The target, a bacterial response regulatory domain-containing protein, has the sequence: MDTCSMPNPILVNDDEPAILKLMARILSKNGHAVDTASNGEEGIKKIEANDYSLILTDIKMPGISGHQVFEHLRNKAKKATPVIGMSGTPWLLDQNNFDAVLQKPSSLKEMLHLIRQFTEK

The starting binder, a nanobody numbered sequentially along its chain, has the sequence: QVQLVESGGGLVQAGGTLKLSCAASGSDFSRLKLAWYRQAPGKQRELVASISYVGWIQYADSVKGRFTISKDNAENTLYLRMNSLKPEDTAVYYCKANYGGGKEYSEYWGQGTQVTVSS

Folding the sequences together gives this model.
Amino acid sequence: MDTCSMPNPILVNDDEPAILKLMARILSKNGHAVDTASNGEEGIKKIEANDYSLILTDIKMPGISGHQVFEHLRNKAKKATPVIGMSGTPWLLDQNNFDAVLQKPSSLKEMLHLIRQFTEK
Amino acid sequence: QVQLVESGGGLVQAGGTLKLSCAASGSDFSRLKLAWYRQAPGKQRELVASISYVGWIQYADSVKGRFTISKDNAENTLYLRMNSLKPEDTAVYYCKANYGGGKEYSEYWGQGTQVTVSS
Repeated sequence: MDTCSMPNPILVNDDEPAILKLMARILSKNGHAVDTASNGEEGIKKIEANDYSLILTDIKMPGISGHQVFEHLRNKAKKATPVIGMSGTPWLLDQNNFDAVLQKPSSLKEMLHLIRQFTEK
Repeated sequence: QVQLVESGGGLVQAGGTLKLSCAASGSDFSRLKLAWYRQAPGKQRELVASISYVGWIQYADSVKGRFTISKDNAENTLYLRMNSLKPEDTAVYYCKANYGGGKEYSEYWGQGTQVTVSS
């Protein structure tokens, strides 16, 4: 299979297996190549090894948080890949540098709309 | 290289209004994440407001409801409308830009514009 003309995948980073599985399924059915990471350490490892078109990361994860994944992406990996932070309590977030924040749960329509804005050229 | 030039600062009485502008050049403006920061004497530079290239907006708690960030992609200009100004808003205001998506991450800063709010 020739993949050189395909868009880079979306990385979904979340420590809840059910959320990860659901998001991967939805995005795949909507035409996106999807990679997953089950914690921040795995997320960082994948960010270093691969190029992604968009990263969706849970903000509140045990160990390495979504904020720390973002800081690694920008400051160590030096990548400008857009990052959507996911939070069950977005109103509690103070200042952040994510490119957008998605509330958990959100409607499928809202999520896909936001993702399209970041992945369309 | 992105170049950023702020304007619109000045002296205003408490309760007053100012509109800051940040003219950008040397980049595809529509692809920039843009922000206003400020630095008061003796304090660290702090975020005031930001707008992602898709229109996602964030404000510092201290300015919510009083300040409005906006941009005009046709004019390559970022704005900050500041209403109900307080002496605590006195600071040098800086424009910041960075690329989003597909490029190596780099930050660009303007030289700043002074805002002074008198009691």

The site on the target includes helix residues R74, L114, Q117 and F118, strand residues A100 and V101, and loop residues K78 to P82, Q95 to D99 and K121. The binder's CDR3 lies along the loop around target A80, CDR2 reaches from target N96 to F118, and K33 in CDR1 hydrogen bonds to the backbone of target N97 and F98. All structures and effects described here come from computation, and none from experiment. Each variant is compared with its parent, the best design up to that point.

What V to R at position 54, in CDR2, produces is weaker predicted binding. The parent's valine packs against target Q117 and F118, whereas the variant has no reliable placement on the target. A long, charged side chain probably suits this patch less well than a compact, nonpolar one.

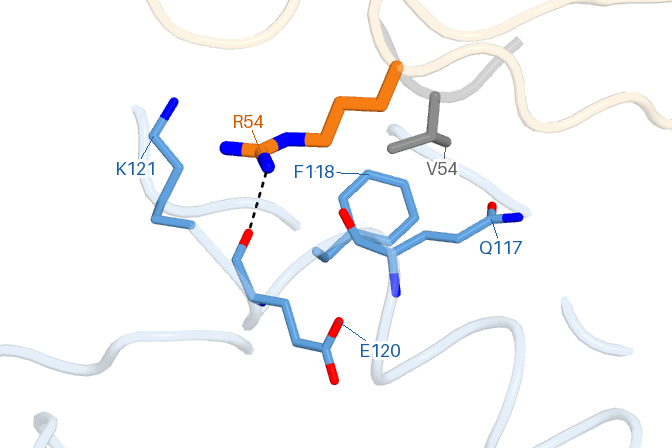
V to R at position 54 beside target Q117, F118, E120 and K121, with the old side chain gray, the new one orange and the target's residues blue. Throughout, dashed lines are the polar contacts of just the one model drawn; only those that persist from model to model count as bonds in the text.

With Q to N at position 58, Y to F at position 99 and Y to D at position 105 in place, predicted binding falls. In the parent, Q58 of CDR2 hydrogen bonds to target N96. In CDR3, Y99 grazes target A80, while Y105 lies against target R74, K78, K79 and A80 and makes a backbone hydrogen bond with K78. The variant's pose is uncertain, and the loss cannot be assigned to any one mutation.

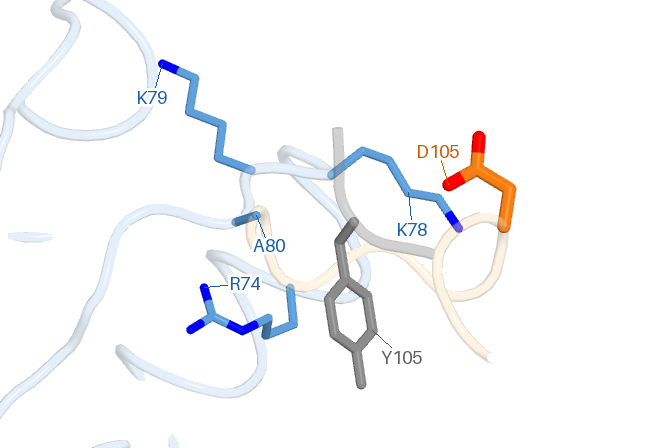
Y to D at position 105, laid onto the parent's pose, with target R74, K78, K79 and A80.

As a result of G to A at position 101, in CDR3, predicted affinity is neither gained nor lost. The glycine's backbone hydrogen bond with target A80 gives way to packing of the alanine on target P82, and binder Y53 gains a hydrogen bond to the backbone of target F118. The exchange appears roughly even, and the parent stays.

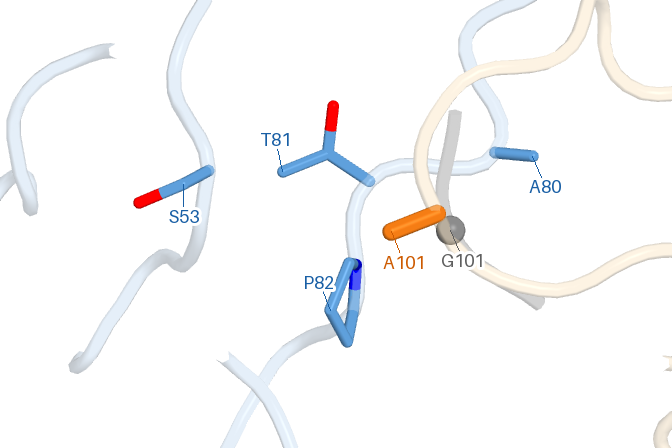
G to A at position 101, with target A80, T81 and P82.

V to H at position 54 produces weaker binding in the model. No dependable pose remains to show a substitute for the valine's packing on target Q117 and F118. Histidine, like arginine, is larger and more polar than valine, and either property may be responsible.

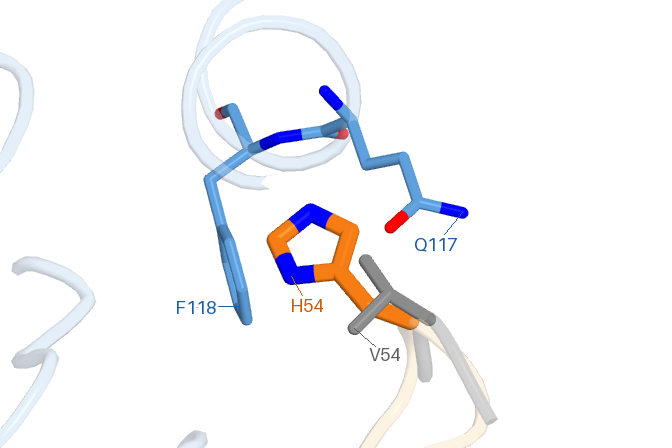
V to H at position 54, laid onto the parent's pose, with target Q117 and F118.

With Y to V at position 105 in place, computed binding falls. The variant cannot be placed with confidence. Valine is probably too short to replace a ring that spreads across target R74, K78, K79 and A80, where the long arginine and lysine side chains offer hydrocarbon surface as well as charge.

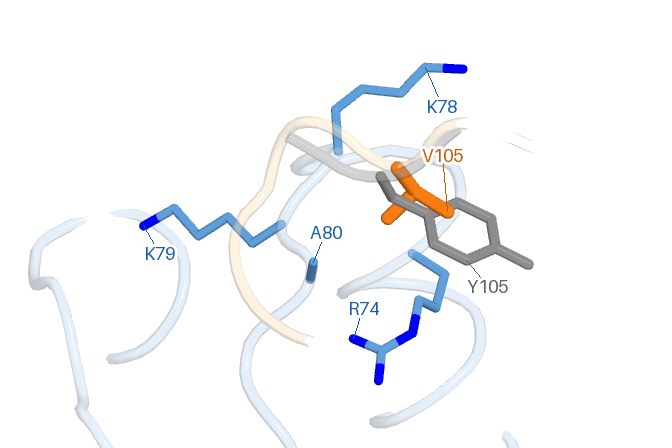
Y to V at position 105, laid onto the parent's pose, with target R74, K78, K79 and A80.

As a result of G to D at position 55, in CDR2, predicted affinity is gained. Neither residue makes a lasting contact with the target, but nearby binder Y53 now packs on target K121. The effect may be indirect, through the shape of the loop. This variant becomes the parent.

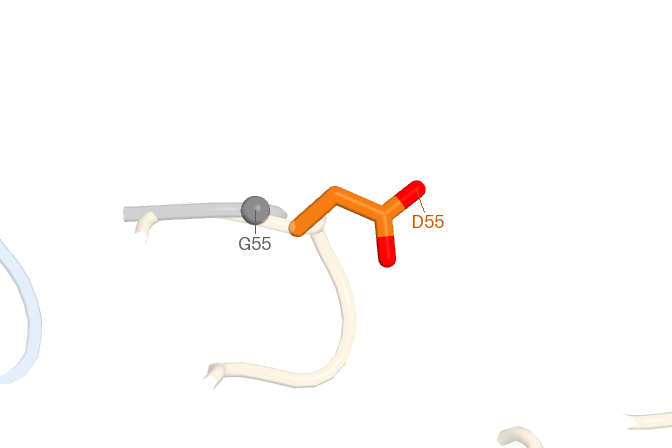
G to D at position 55, with no target residue close enough to be drawn.

What Y to I at position 105 produces is much weaker predicted binding. The tyrosine's contacts with target R74 and K78 to A80 give way to an uncertain pose. Isoleucine, like valine, is nonpolar and branched near the backbone, so hydrophobicity alone seems insufficient here.

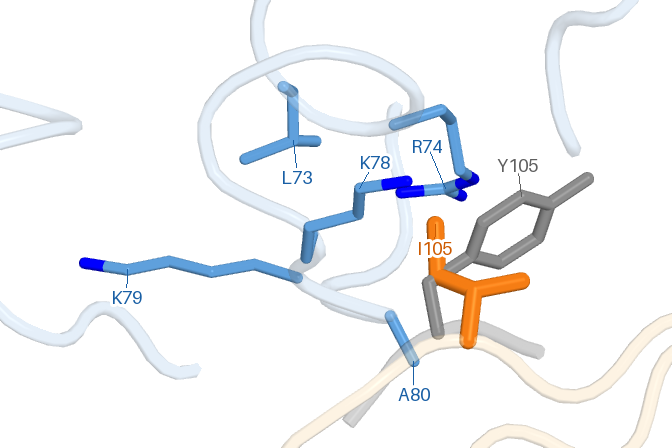
Y to I at position 105, with target L73, R74, K78, K79 and A80.

With G to L at position 101 in place, modelled binding falls steeply. The glycine brings the backbone within hydrogen bonding distance of target A80, while the leucine variant has no trustworthy pose. Since alanine is tolerated, the likely limit is space.

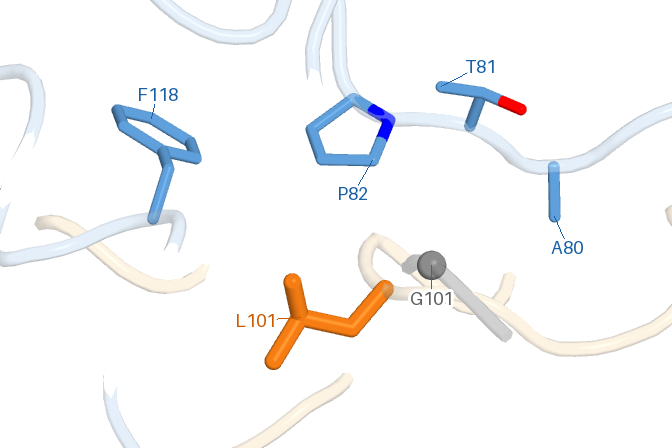
G to L at position 101, with target A80, T81, P82 and F118.

As a result of W to Y at position 56, in CDR2, a great deal of predicted affinity is gained. The tryptophan packs on target D99, A100 and V101. The tyrosine packs on target A100 and L114 and hydrogen bonds to the backbone of target V101. Binder Q58 also moves its hydrogen bond from the backbone of target N96 to that of F98. Tyrosine plausibly fits because it combines a ring for nonpolar packing with a hydroxyl for the strand's backbone. The mutation is carried forward.

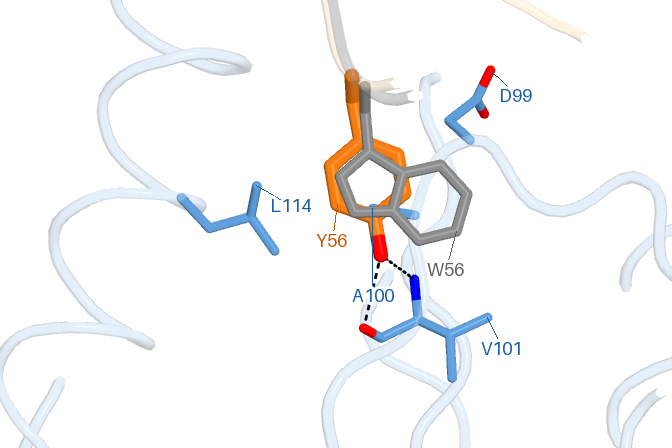
W to Y at position 56, with target D99, A100, V101 and L114.

Together, S to F at position 52, G to V at position 100 and Y to F at position 105 produce far weaker predicted binding. In the parent, S52 of CDR2 brushes target D99 and F118, G100 of CDR3 brushes target A80, and Y105 covers the target's basic loop. The variant has no reliable pose. Added bulk at 52 or 100 could be responsible, as could the missing hydroxyl at 105.

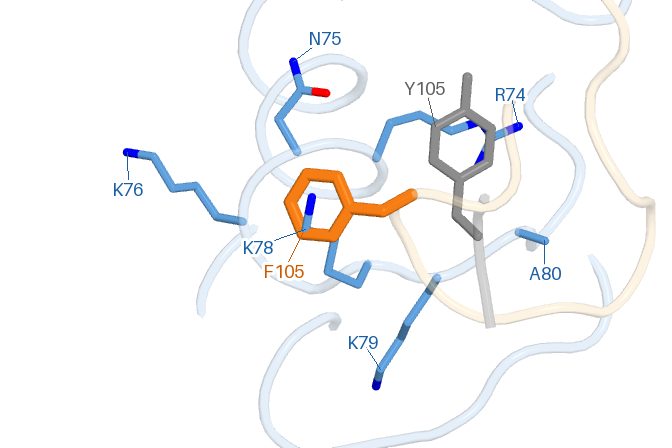
Y to F at position 105, laid onto the parent's pose, with target R74, N75, K76, K78, K79 and A80.

With R to Q at position 31, G to W at position 101 and Y to W at position 105 in place, computed binding falls sharply. Neither R31, in CDR1, nor G101 holds a steady target contact in this parent, whereas Y105 retains its packing. The variant's placement is uncertain. Crowding at 101 would agree with the leucine result, but the mutations are not separated.

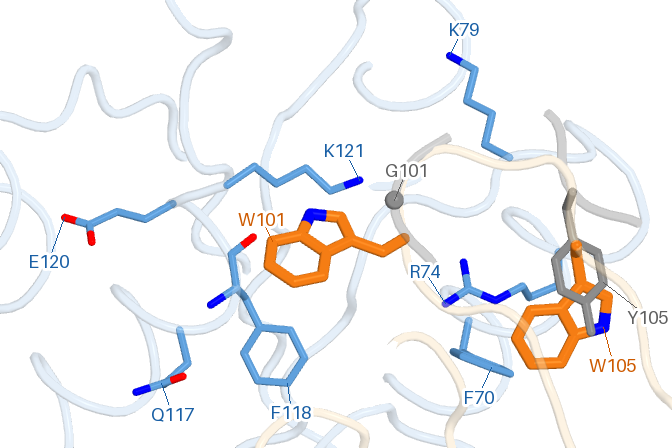
Y to W at position 105 and G to W at position 101, with target residues including R74, K79, F118 and K121.

As a result of Y to P at position 99, much predicted affinity is lost. The tyrosine only skims target A80, so its contact hardly explains why the variant lacks a dependable pose. Proline restricts the backbone and removes an amide hydrogen, which may distort CDR3.

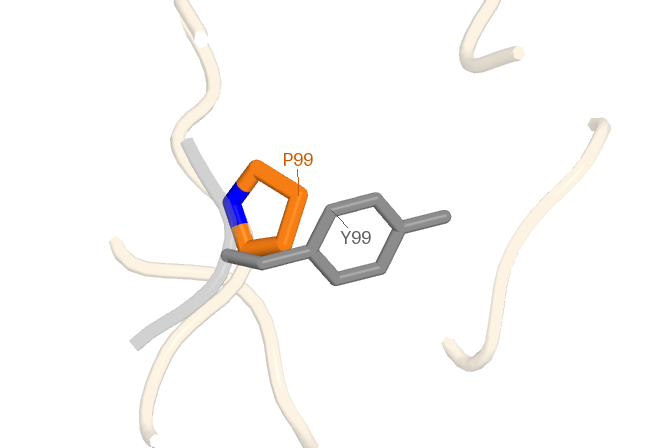
Y to P at position 99, with no target residue close enough to be drawn.

What Y to D at position 53, in CDR2, produces is much weaker modelled binding. The tyrosine packs on target F118 and K121, but the aspartate finds no steady partner. Binder V54 gains a backbone hydrogen bond to target Q117 and binder Y56 gains packing on F118, while framework D61 loses its contacts with target D94. In this parent, the ring's packing seems to go uncompensated.

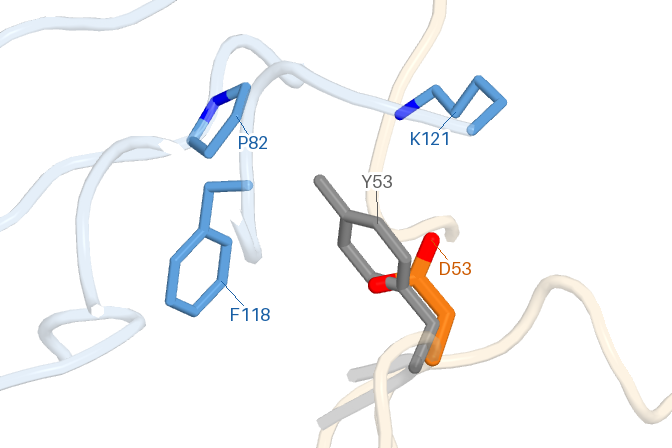
Y to D at position 53, with target P82, F118 and K121.

With Y to T at position 99 in place, predicted binding rises. Threonine, like tyrosine, makes only glancing contact with target A80, but binder G101 gains a backbone hydrogen bond with target T81. As with proline, the effect probably passes through the conformation of CDR3. This variant is the new parent.

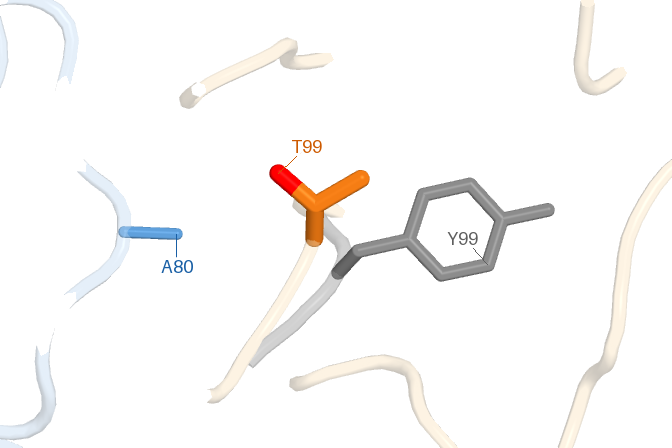
Y to T at position 99, with target A80.

As a result of Q to L at position 58, computed affinity is lost. The glutamine hydrogen bonds to target N96 and the backbone of F98, whereas leucine merely brushes those residues and target V101. Binder D61 also stops packing on target D94. In this setting, the light contact apparently does not repay the lost hydrogen bonds.

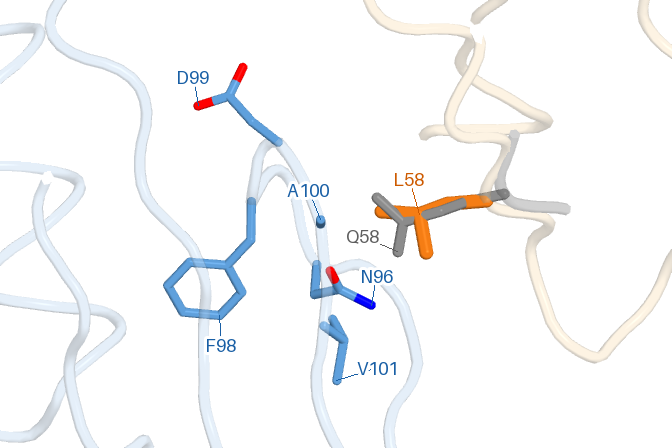
Q to L at position 58, with target N96, F98, D99, A100 and V101.

G to I at position 100 produces far weaker predicted binding. Where glycine grazes target A80, isoleucine packs on target P82, and the pose shifts. Binder S52 gains packing and a hydrogen bond at target D99, and framework L47 gains packing on target Q95. However, binder K33, Y37 and L47 lose their hydrogen bonds to target F98, N97 and Q95, respectively. The new packing seems to come at the expense of the rest of the interface.

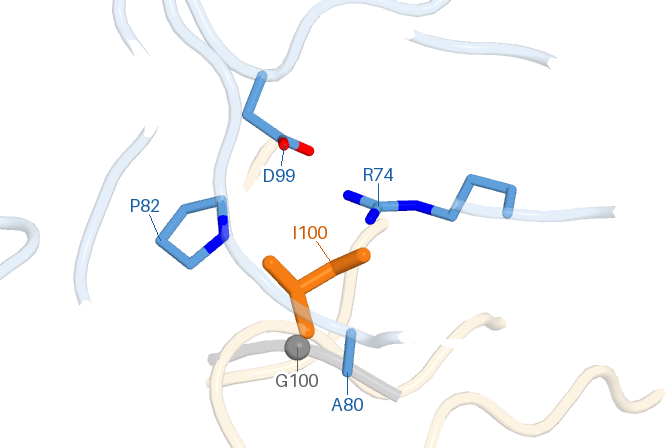
G to I at position 100, with target R74, A80, P82 and D99.

With Y to D at position 53, Q to L at position 58 and G to I at position 100 in place together, predicted binding rises. Binder D53 gives up the tyrosine's contact with target F118 but packs on target K121 and forms a salt bridge with it. Binder L58 trades the glutamine's hydrogen bonds for light contact with target N96 and F98 to V101. Binder I100 packs on target P82 and D99, and this time no shift in pose is seen. Each mutation alone lowers predicted binding (position 53 in an earlier parent), so their effects appear to depend on one another and none can take the credit. All three are carried forward.

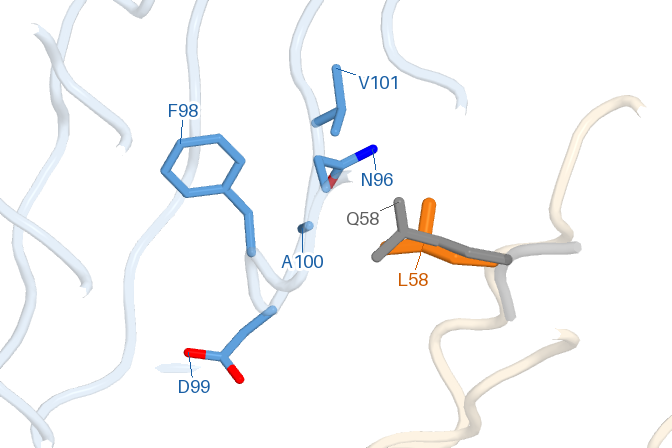
Q to L at position 58 in the combined variant, with target N96, F98, D99, A100 and V101.

As a result of I to L at position 100, much predicted affinity is lost. The isoleucine's packing on target P82 and D99 is reduced to a slight touch of leucine on target A80, and binder S52 no longer packs on target F118. The two side chains are isomers, so the position of the branch probably matters more than size.

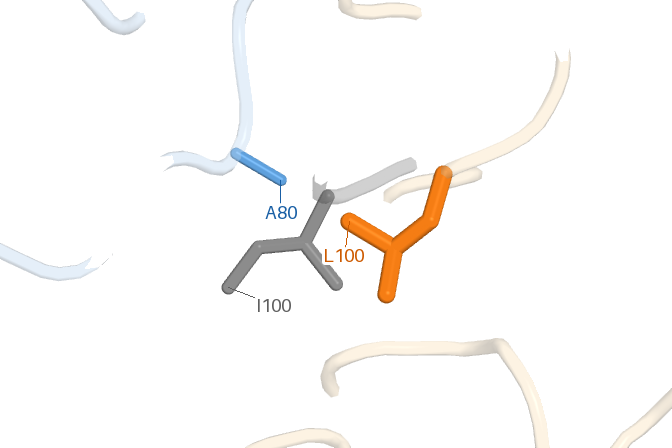
I to L at position 100, with the parent laid onto the new pose and target A80 drawn.

The best design overall carries D53, D55, Y56, L58, T99 and I100. It has a confidently modelled interface and is predicted to bind far better than the starting nanobody.

Its sequence is: QVQLVESGGGLVQAGGTLKLSCAASGSDFSRLKLAWYRQAPGKQRELVASISDVDYILYADSVKGRFTISKDNAENTLYLRMNSLKPEDTAVYYCKANTIGGKEYSEYWGQGTQVTVSS

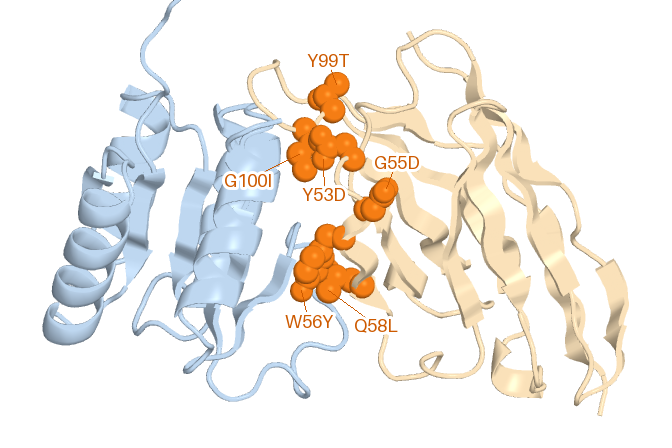
The final complex, with the target pale blue, the binder pale orange and the side chains that differ from the start as orange spheres.

Against this target, the predictions favor tyrosine at binder position 56, to pack on target A100, L114 and F118 and bond to the V101 backbone, and tyrosine at 105, to cover target R74 and K78 to A80. They favor compact valine at 54 against target Q117 and F118, and glycine or alanine at 101, where CDR3 runs close to the target's backbone. Binder K103 adds a backbone hydrogen bond with target A80, while binder K33 and Y37 hold the target's N97 to D99 loop through polar contacts. Aspartate at 55 and threonine at 99 seem to help indirectly. Aspartate at 53, facing target K121, leucine at 58 and isoleucine at 100 are favored together but not singly. The predictions argue against larger polar residues at 54, proline at 99, leucine at 100, bulk at 101 and branched aliphatic residues at 105.